# Reading an antibody interface with a BadM/Rrf2 regulator

Our target is a BadM/Rrf2 family transcriptional regulator from Commensalibacter: MILRQDRAIIAILIVTDIAFYSSRNNTVSAADISTRTNLPKRSIEPLLQLLSKASILESTRGPHGGYHLGKPKRLITIANIIQAISVQEKEKYTEILSPLYQQVVKPFWEETDHKILKDTSKITLQDLIKNAEEKGMKRPRPNPIYFTI

We start from this antibody Fv, numbered sequentially along each chain: VH: EVQLQESGPSLVKPSQTLSLTCSVTGDSVLTGLSSWIRKFPGNKLEYMGYIWGPTDISYHPSLKSRISITRDTSKNQYYLQLNSVTTEDTATYYCARGNLKYWGQGTSVTVSS VL: DIVLTQSPATLSVTPGDSVSLSCRASQSVDYRLHWYQQKSHESPRLLIKYTSNLHSGIPSRFSGSGSGTDFTLSINSVETEDFGMYFCQQNDADPSTFGGGTKLEIK

Predicted complex (target, then binder):
Amino acid sequence: MILRQDRAIIAILIVTDIAFYSSRNNTVSAADISTRTNLPKRSIEPLLQLLSKASILESTRGPHGGYHLGKPKRLITIANIIQAISVQEKEKYTEILSPLYQQVVKPFWEETDHKILKDTSKITLQDLIKNAEEKGMKRPRPNPIYFTI
Amino acid sequence: EVQLQESGPSLVKPSQTLSLTCSVTGDSVLTGLSSWIRKFPGNKLEYMGYIWGPTDISYHPSLKSRISITRDTSKNQYYLQLNSVTTEDTATYYCARGNLKYWGQGTSVTVSS
Amino acid sequence: DIVLTQSPATLSVTPGDSVSLSCRASQSVDYRLHWYQQKSHESPRLLIKYTSNLHSGIPSRFSGSGSGTDFTLSINSVETEDFGMYFCQQNDADPSTFGGGTKLEIK
């Protein structure tokens, strides 16, 4: 099963949080997300790893480490996020031998998954950020870059 | 350690198809961005396109009618196919992953009669 | 396509000099501007991601700055290993594009 509602909601929230609060030189850490969402880091960190392997996010190491978007928010679809977290789940049900499963239930669900992915491929992360801004949420302004002498 | 290696012909005749392979170790081509870049004589770089995730593909508009980027997850490889080549396609071809963090060594391709 | 214009095309310096390389975009690329070094017969090497984030293993004499359309790569006290080609790249819009390059050479 590709679509797990609990994982999909949290993954979309994580990526949207990073898109909303990150800027040049201001990455978003797992701790930042945990503090804002009241979700435990143990729920967040595995999804951050999958999203980074999928090139949706890019990590930076060091004392100011955290995550950036790996692509611009207008180029990331909700389908991209769902697929990134679903990669490891596809193999669970290959052992079911029931003809009812193989000939009826599996094709039905695969068709349903396809429709969901098609519809969510039309929604970008930028669409979610625009919706947040229309509802009165304000993104942090980027910090100016200072040259020191 | 992520390593990429290009392979394919070094000489292709005009109007033929250029086919290149990128072999990847230390990372899976099932996920992430898999890109092809070329460098022309004179040190001009061109981002040719990418395959991303299961189905997302993006090609340079000037190449869109004749380029194909595909992958084989069982071999952990991805491929470039460039149809109807001309001498203007003479270049060094690179595969790259990790948003151009990891690069192959490059393979020189000459298009000549 | 977003055009990246690098200047100067060639920069001749003595080791120990400090230099700045310019990259100008035809439209805003926000902060999604990246810098690469390429020496003869080598693959491009990532130096800086997202305007100013120094890549792991790159010496601290390299730094990046700018925003929107105007970006700068700075090398403080050039070393002999730094000579070669430098390219900027944007991935804010598809297609991703590269600048024409700046050749850093010994005077």
């Amino acid at each position: 099963m590709i679509l797990r509602q609990d994982r999909a909601i949290i993954a979309i929230l994580i990526v949207t949080d990073i898109a909303f609060y990150s800027s040049r030189n201001n990455t978003v850490s797992a701790a930042d997300i945990s503090t804002r969402t009241n979700l435990p880091k143990r729920s967040i960190e595995p999804l951050l790893q999958l999203l980074s392997k999928a090139s949706i996010l890019e990590s930076t190491r060091g004392p100011h480490g955290g995550y950036h978007l790996g692509k611009p928010k207008r180029l990331i679809t909700i389908a991209n996020i769902i697929q990134a977290i679903s990669v490891q789940e596809k193999e669970k049900y290959t052992e079911i031998l029931s003809p009812l499963y193989q000939q009826v239930v599996k094709p039905f669900w695969e068709e349903t998954d396809h429709k969901i992915l098609k519809d969510t491929s039309k929604i970008t992360l930028q669409d979610l950020i625009k919706n947040a801004e229309e509802k009165g949420m304000k993104r942090p302004r980027p910090n100016p870059i200072y040259f020191t002498i | 350690e992520v390593q990429l290696q290009e392979s394919g012909p070094s000489l292709v005749k005009p109007s033929q198809t250029l086919s290149l392979t990128c072999s990847v170790t230390g990372d899976s081509v099932l996920t992430g961005l898999s890109s092809w870049i070329r460098k022309f004589p004179g040190n001009k770089l061109e981002y040719m396109g990418y395959i991303w995730g299961p189905t997302d593909i993006s090609y340079h508009p000037s190449l869109k009618s004749r380029i194909s980027i595909t992958r084989d997850t069982s071999k952990n490889q991805y491929y470039l196919q460039l149809n109807s080549v001309t001498t203007e396609d003479t270049a060094t071809y690179y595969c790259a992953r990790g948003n151009l963090k990891y690069w192959g060594q490059g393979t020189s391709v000459t298009v000549s009669s | 396509d977003i055009v990246l214009t690098q200047s100067p095309a060639t920069l001749s310096v003595t080791p120990g000099d400090s230099v700045s390389l310019s990259c100008r975009a035809s439209q805003s690329v926000d902060y999604r501007l990246h810098w690469y070094q390429q020496k003869s017969h080598e693959s491009p090497r990532l130096l800086i991601k997202y305007t100013s984030n120094l890549h792991s293993g790159i010496p601290s004499r390299f730094s990046g700055s700018g925003s929107g359309t105007d970006f700068t790569l700075s090398i403080n006290s050039v070393e002999t290993e730094d000579f070669g080609m430098y390219f900027c790249q944007q991935n804010d819009a598809d297609p991703s594009t590269f600048g024409g390059g700046t050749k850093l050479e010994i005077k």

Every structure and binding effect we meet comes from computation, not from experiment.

## The heavy-chain loops and their light-chain neighbours

We begin with heavy-chain N99R, in CDR-H3, where the asparagine makes a hydrogen bond to the backbone of target G70. The result is a large predicted loss of binding. The complex can no longer be modelled reliably, so we have no new contacts to explain why. We keep the starting design.

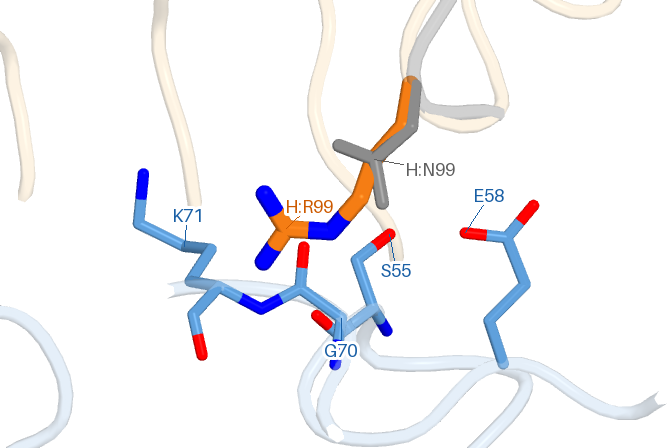
Heavy-chain N99R is overlaid on the earlier pose, with the old side chain gray, the new one orange, and target S55, E58, G70 and K71 blue. These views use one predicted model apiece and draw its polar contacts as dashes; the discussion ignores those that don't recur across predictions.

Now take two swaps together, heavy-chain L33Q and light-chain D92I. The leucine rests against target S55 and bonds to it through its backbone, while the aspartate holds target R74 with a salt bridge and a backbone hydrogen bond. This pair is predicted to weaken binding greatly, and no dependable pose emerges. Isoleucine cannot answer an arginine's charge, which is one plausible cost, but either swap could be responsible.

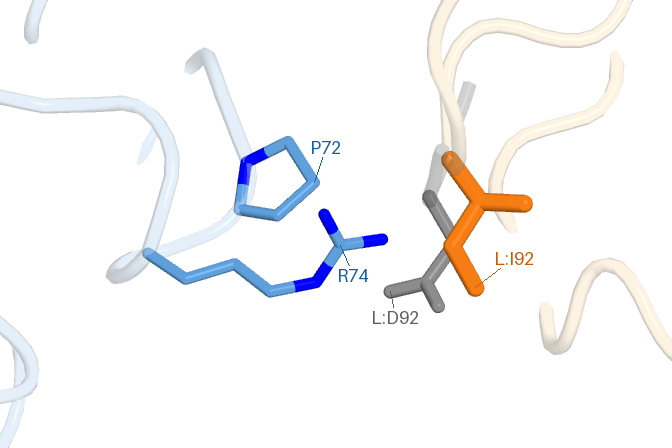
Light-chain D92I is shown beside target P72 and R74.

What about heavy-chain G32R with heavy-chain L33K? The glycine only grazes target K53, A54 and S55, and the leucine, as we know, lies against that serine. We get a large predicted loss, with the antibody's placement uncertain. Two new positive charges near target K53 and K71 may be unwelcome, though that is an inference from the earlier structure.

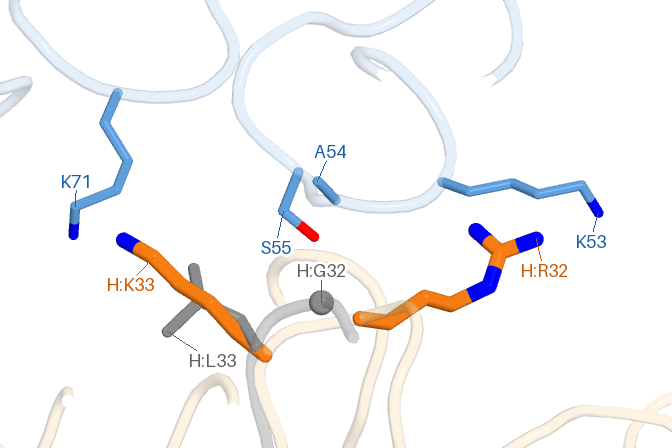
Heavy-chain G32R and L33K are overlaid on the earlier pose, near target K53, A54, S55 and K71.

The next design combines heavy-chain L30I and D56P. The leucine leans on target V87, and the aspartate hydrogen-bonds to target N80. Predicted binding is essentially unchanged. The isoleucine makes only glancing contact and the proline none that lasts, but heavy-chain P54 settles against target A79 and N80, perhaps making up the difference. Neither swap goes forward.

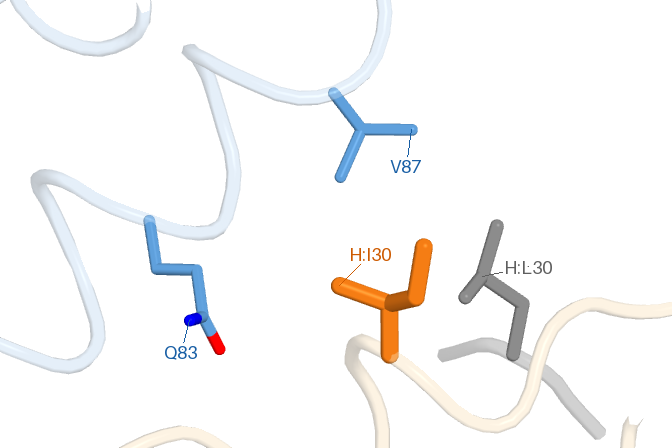
Heavy-chain L30I appears with target Q83 and V87.

Consider heavy-chain P54N together with light-chain R32Y. The proline sits against target Q83. The arginine lies along target K71 and P72 and hydrogen-bonds to the backbone of target L69 and K71. Binding is predicted to weaken sharply. Without a trustworthy pose, we cannot tell whether the trouble is the loss of a rigid proline, the arrival of tyrosine, or both.

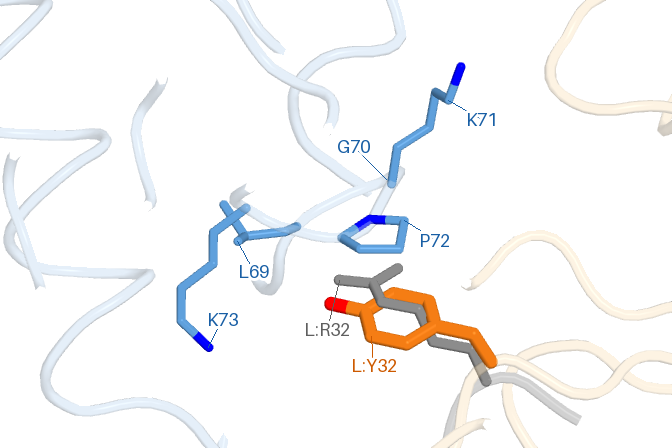
Light-chain R32Y is drawn against the target stretch from L69 to K73.

Then comes heavy-chain T31S with light-chain N53G. The threonine brushes target K53 and A54, and the asparagine hydrogen-bonds to target H68. The predicted loss is large, and the binding geometry is unresolved. Glycine has no side chain to make that bond and may also loosen its loop, although we cannot separate this from the other swap. The starting antibody remains the best design so far.

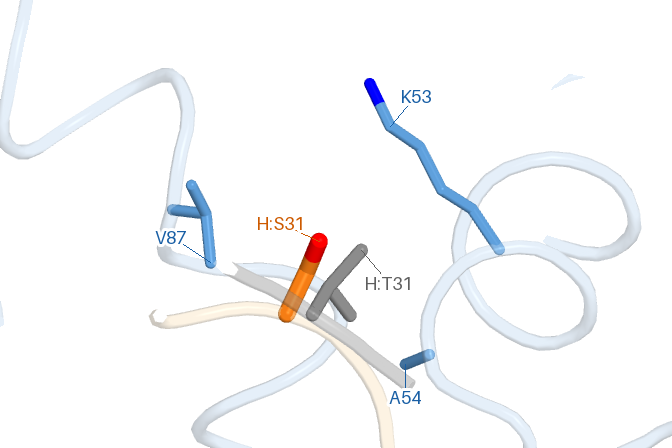
Heavy-chain T31S is shown with target K53, A54 and V87.

## Around the target's G70–P72 loop

Let us look at light-chain R32F on its own. Recall that this CDR-L1 arginine both covers target K71 and P72 and bonds to the nearby backbone. Here we have a predicted gain, and we carry the swap forward.

Phenylalanine gives up the hydrogen bonds but still covers both residues. Light-chain Y50 loses its bond to target E58, while both it and light-chain N91 gain bonds to the backbone of target G70. A neutral ring plausibly suits a proline and a lysine's hydrocarbon stem better than another positive charge does. Tyrosine offered a ring too, but it came with a hydroxyl and a second swap.

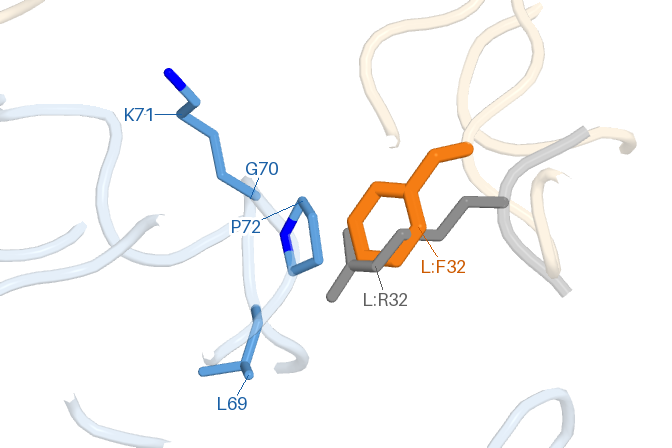
Light-chain R32F is shown alongside target L69, G70, K71 and P72.

On that background we try heavy-chain L33I and light-chain N91L. The leucine now contacts target S55 and K71, and the asparagine has its new bond to target G70. The pair is predicted to strengthen binding, so both swaps join the best design so far. Isoleucine keeps the same partners, the new leucine just skims target P72, and heavy-chain K101 gains a salt bridge to target E58. That bridge may outweigh the lost bond, but we cannot credit either swap alone.

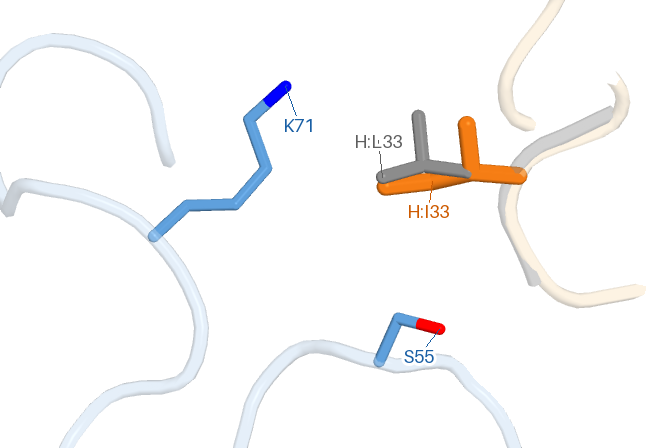
Heavy-chain L33I appears next to target S55 and K71.

Next are heavy-chain Y50L and light-chain F32Y. The heavy-chain tyrosine hydrogen-bonds to target K71, and the phenylalanine covers target K71 and P72. This design gives a predicted loss. The new light-chain tyrosine preserves the ring's contacts, but the leucine finds no stable partner, and heavy-chain I33 slips away from target K71. A looser hold on that lysine is a likely reason, though the added hydroxyl may also cost something.

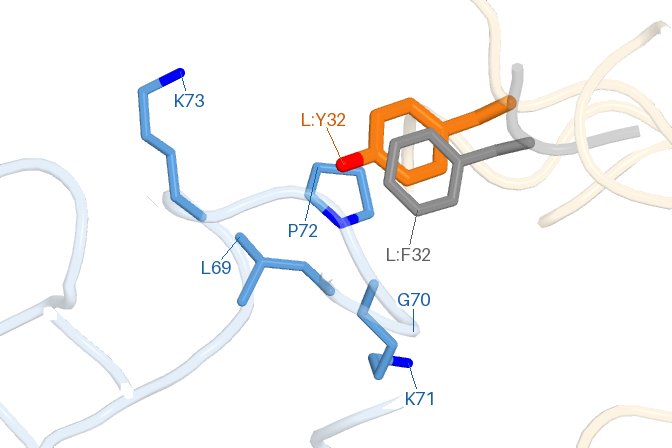
Light-chain F32Y is drawn with target residues L69 through K73.

Suppose we pair light-chain F32R with light-chain D92N. We replace the ring over target K71 and P72, and the aspartate that touches target P72 and bridges to target R74. Together they are predicted to weaken binding severely. Arginine regains a bond to the backbone of target L69, while asparagine keeps the backbone bond to target R74 but loses the salt bridge. Both swaps make the antibody more positive opposite a positive patch, which probably explains the direction.

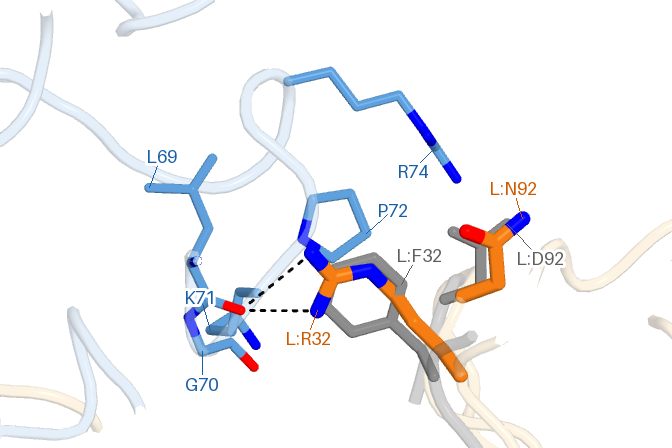
Light-chain F32R and D92N are shown with target L69 through P72 and R74.

We turn to light-chain F32M and Y50N. The phenylalanine lies over target K71 and P72. This tyrosine, in CDR-L2, spreads across target E58, H68 and G70 and bonds to the glycine's backbone. A large predicted loss follows. Methionine keeps the phenylalanine's partners, but asparagine scarcely reaches target H68, and the bridge from heavy-chain K101 to target E58 disappears. The contacts point toward the missing tyrosine, without clearing the methionine.

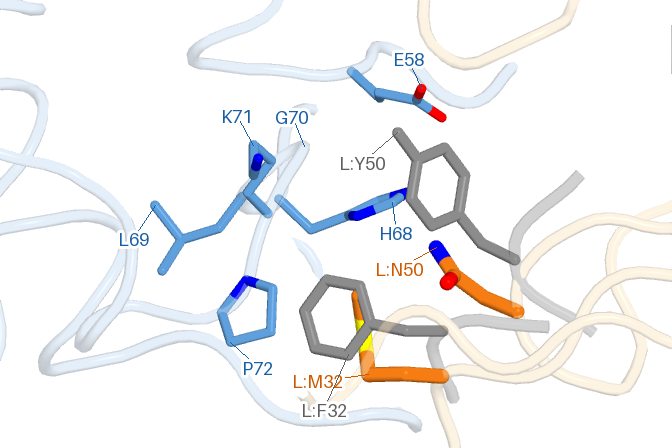
Light-chain F32M and Y50N appear with target E58 and H68 through P72.

We now revisit heavy-chain N99R on the best design so far, where the asparagine still bonds to the backbone of target G70. The swap is predicted to weaken binding, and this time we have a structure to read. Arginine keeps that bond and adds contact with target S55 and K71, but its charge lands close to the lysine's. Repulsion may cancel more than the extra contact supplies.

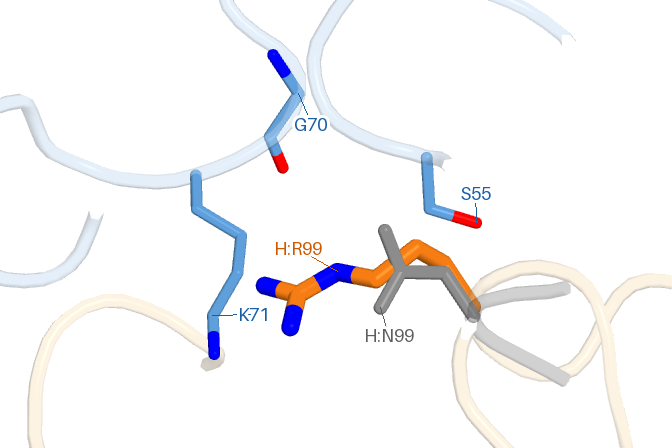
Heavy-chain N99R is shown among target S55, G70 and K71.

## Between the rim and the centre

At the edge, we try heavy-chain G32W and light-chain D94I. The glycine lightly meets target K53, A54 and S55, and the aspartate is similarly loose beside target K71 and L75. The outcome is a predicted loss. Tryptophan does lie against target K53, and isoleucine against target L75. However, heavy-chain I33 loses target S55 and K71, and heavy-chain Y50 loses its bond to that lysine. Contact at the rim seems to come at the centre's expense.

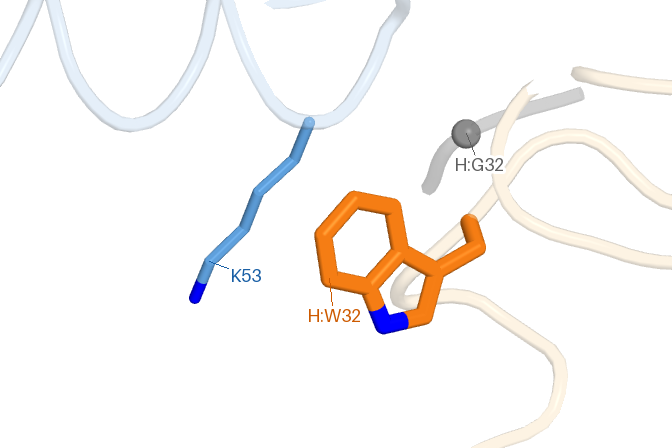
Heavy-chain G32W is shown by target K53, with the old binder overlaid on the new pose.

Light-chain A93S adds a hydroxyl to a residue that only grazes target R74. Predicted binding holds steady, and we keep the alanine. The serine does hydrogen-bond to target R74, but light-chain D92 already engages that arginine, and an exposed bond may simply replace one made with water.

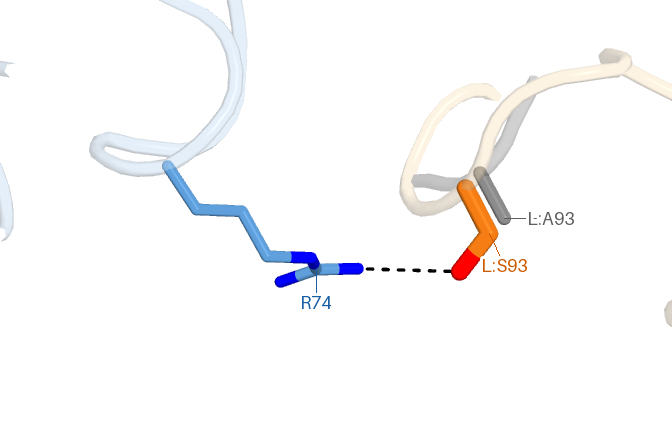
Light-chain A93S is drawn beside target R74.

Now consider light-chain Y31F and N53Q. The tyrosine rests on target R24, and the asparagine, which originally bonded to target H68, by now only brushes target S59 and T60. These swaps bring a predicted gain, and both go forward. Phenylalanine contacts target R24 and H68, while glutamine hydrogen-bonds to the histidine. Its extra methylene may provide the reach, though both new residues meet that histidine and either could account for the gain.

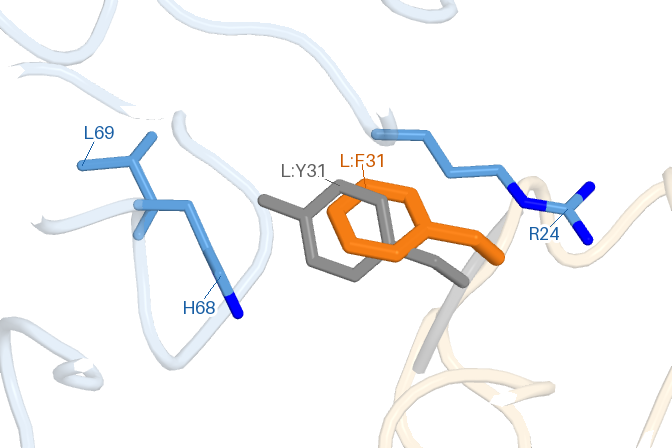
Light-chain Y31F appears with target R24, H68 and L69.

Another design joins heavy-chain P54L with light-chain L91S. The proline sits against target Q83, and the leucine makes faint contact with target G70, P72 and L75. We see no appreciable change in predicted binding. The new leucine stays against target Q83 and adds a backbone hydrogen bond, while the serine remains loosely engaged. Both positions may be tolerant, or their effects may cancel. We keep neither swap.

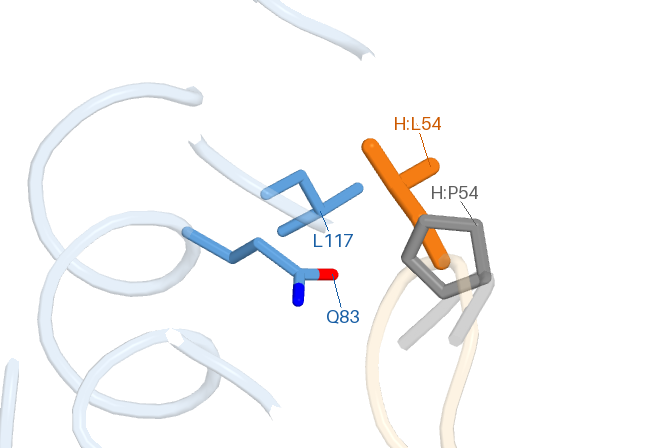
Heavy-chain P54L is shown with target Q83 and L117.

What happens when heavy-chain D56T accompanies heavy-chain N99R? The aspartate bonds to target N80, and the asparagine to the backbone of target G70. Predicted binding comes out about level, so the best design so far stands. Threonine preserves the bond to target N80. Arginine now lies against target S55 and G70, bonds to the serine's backbone and forms a salt bridge with target E58. Facing an acid instead of a lysine may be why it is tolerated here, though we cannot say which surrounding change allows that.

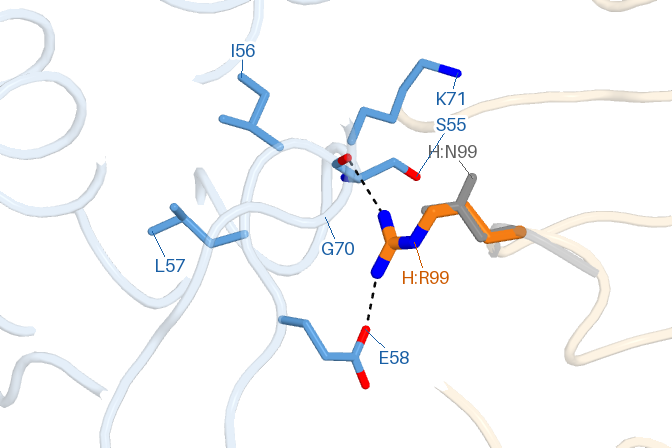
Heavy-chain N99R is drawn with target S55 through E58, G70 and K71.

## The interface as a whole

Our best design overall carries heavy-chain L33I and light-chain Y31F, R32F, N53Q and N91L. It has a confidently modelled interface and shows a large predicted gain over the start.

Here is its sequence: VH: EVQLQESGPSLVKPSQTLSLTCSVTGDSVLTGISSWIRKFPGNKLEYMGYIWGPTDISYHPSLKSRISITRDTSKNQYYLQLNSVTTEDTATYYCARGNLKYWGQGTSVTVSS VL: DIVLTQSPATLSVTPGDSVSLSCRASQSVDFFLHWYQQKSHESPRLLIKYTSQLHSGIPSRFSGSGSGTDFTLSINSVETEDFGMYFCQQLDADPSTFGGGTKLEIK

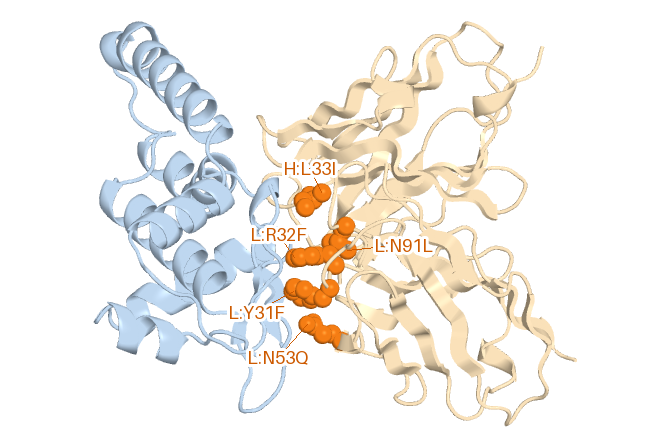
The whole final complex shows the target in pale blue and the binder in pale orange, with side chains that differ from the start as orange spheres.

So what does this target want? The predictions favor a close fit around its G70–P72 loop. That means phenylalanine at light-chain 32 over target K71 and P72, and tyrosine at light-chain 50 across target E58, H68 and G70. From the other chain, they favor a hydrophobic residue such as heavy-chain I33, with heavy-chain Y50 bonding to target K71 and the small, neutral heavy-chain N99 bonding to the loop's backbone. Heavy-chain W52 also contacts this region, although no swap tests it.

Around that centre, the favored designs match charges: light-chain D92 meets target R74, while heavy-chain K101 and light-chain K49 meet target E58. At target H68, they pair a ring at light-chain 31 with a longer amide at light-chain 53.

The predictions argue against positive charge aimed at target K71, against shrinking either chain's Y50, and against bulky residues at heavy-chain 32, bearing in mind that much of this evidence comes from paired swaps. An extra contact at the rim does not by itself bring a predicted gain, so the hold on the central loop comes first.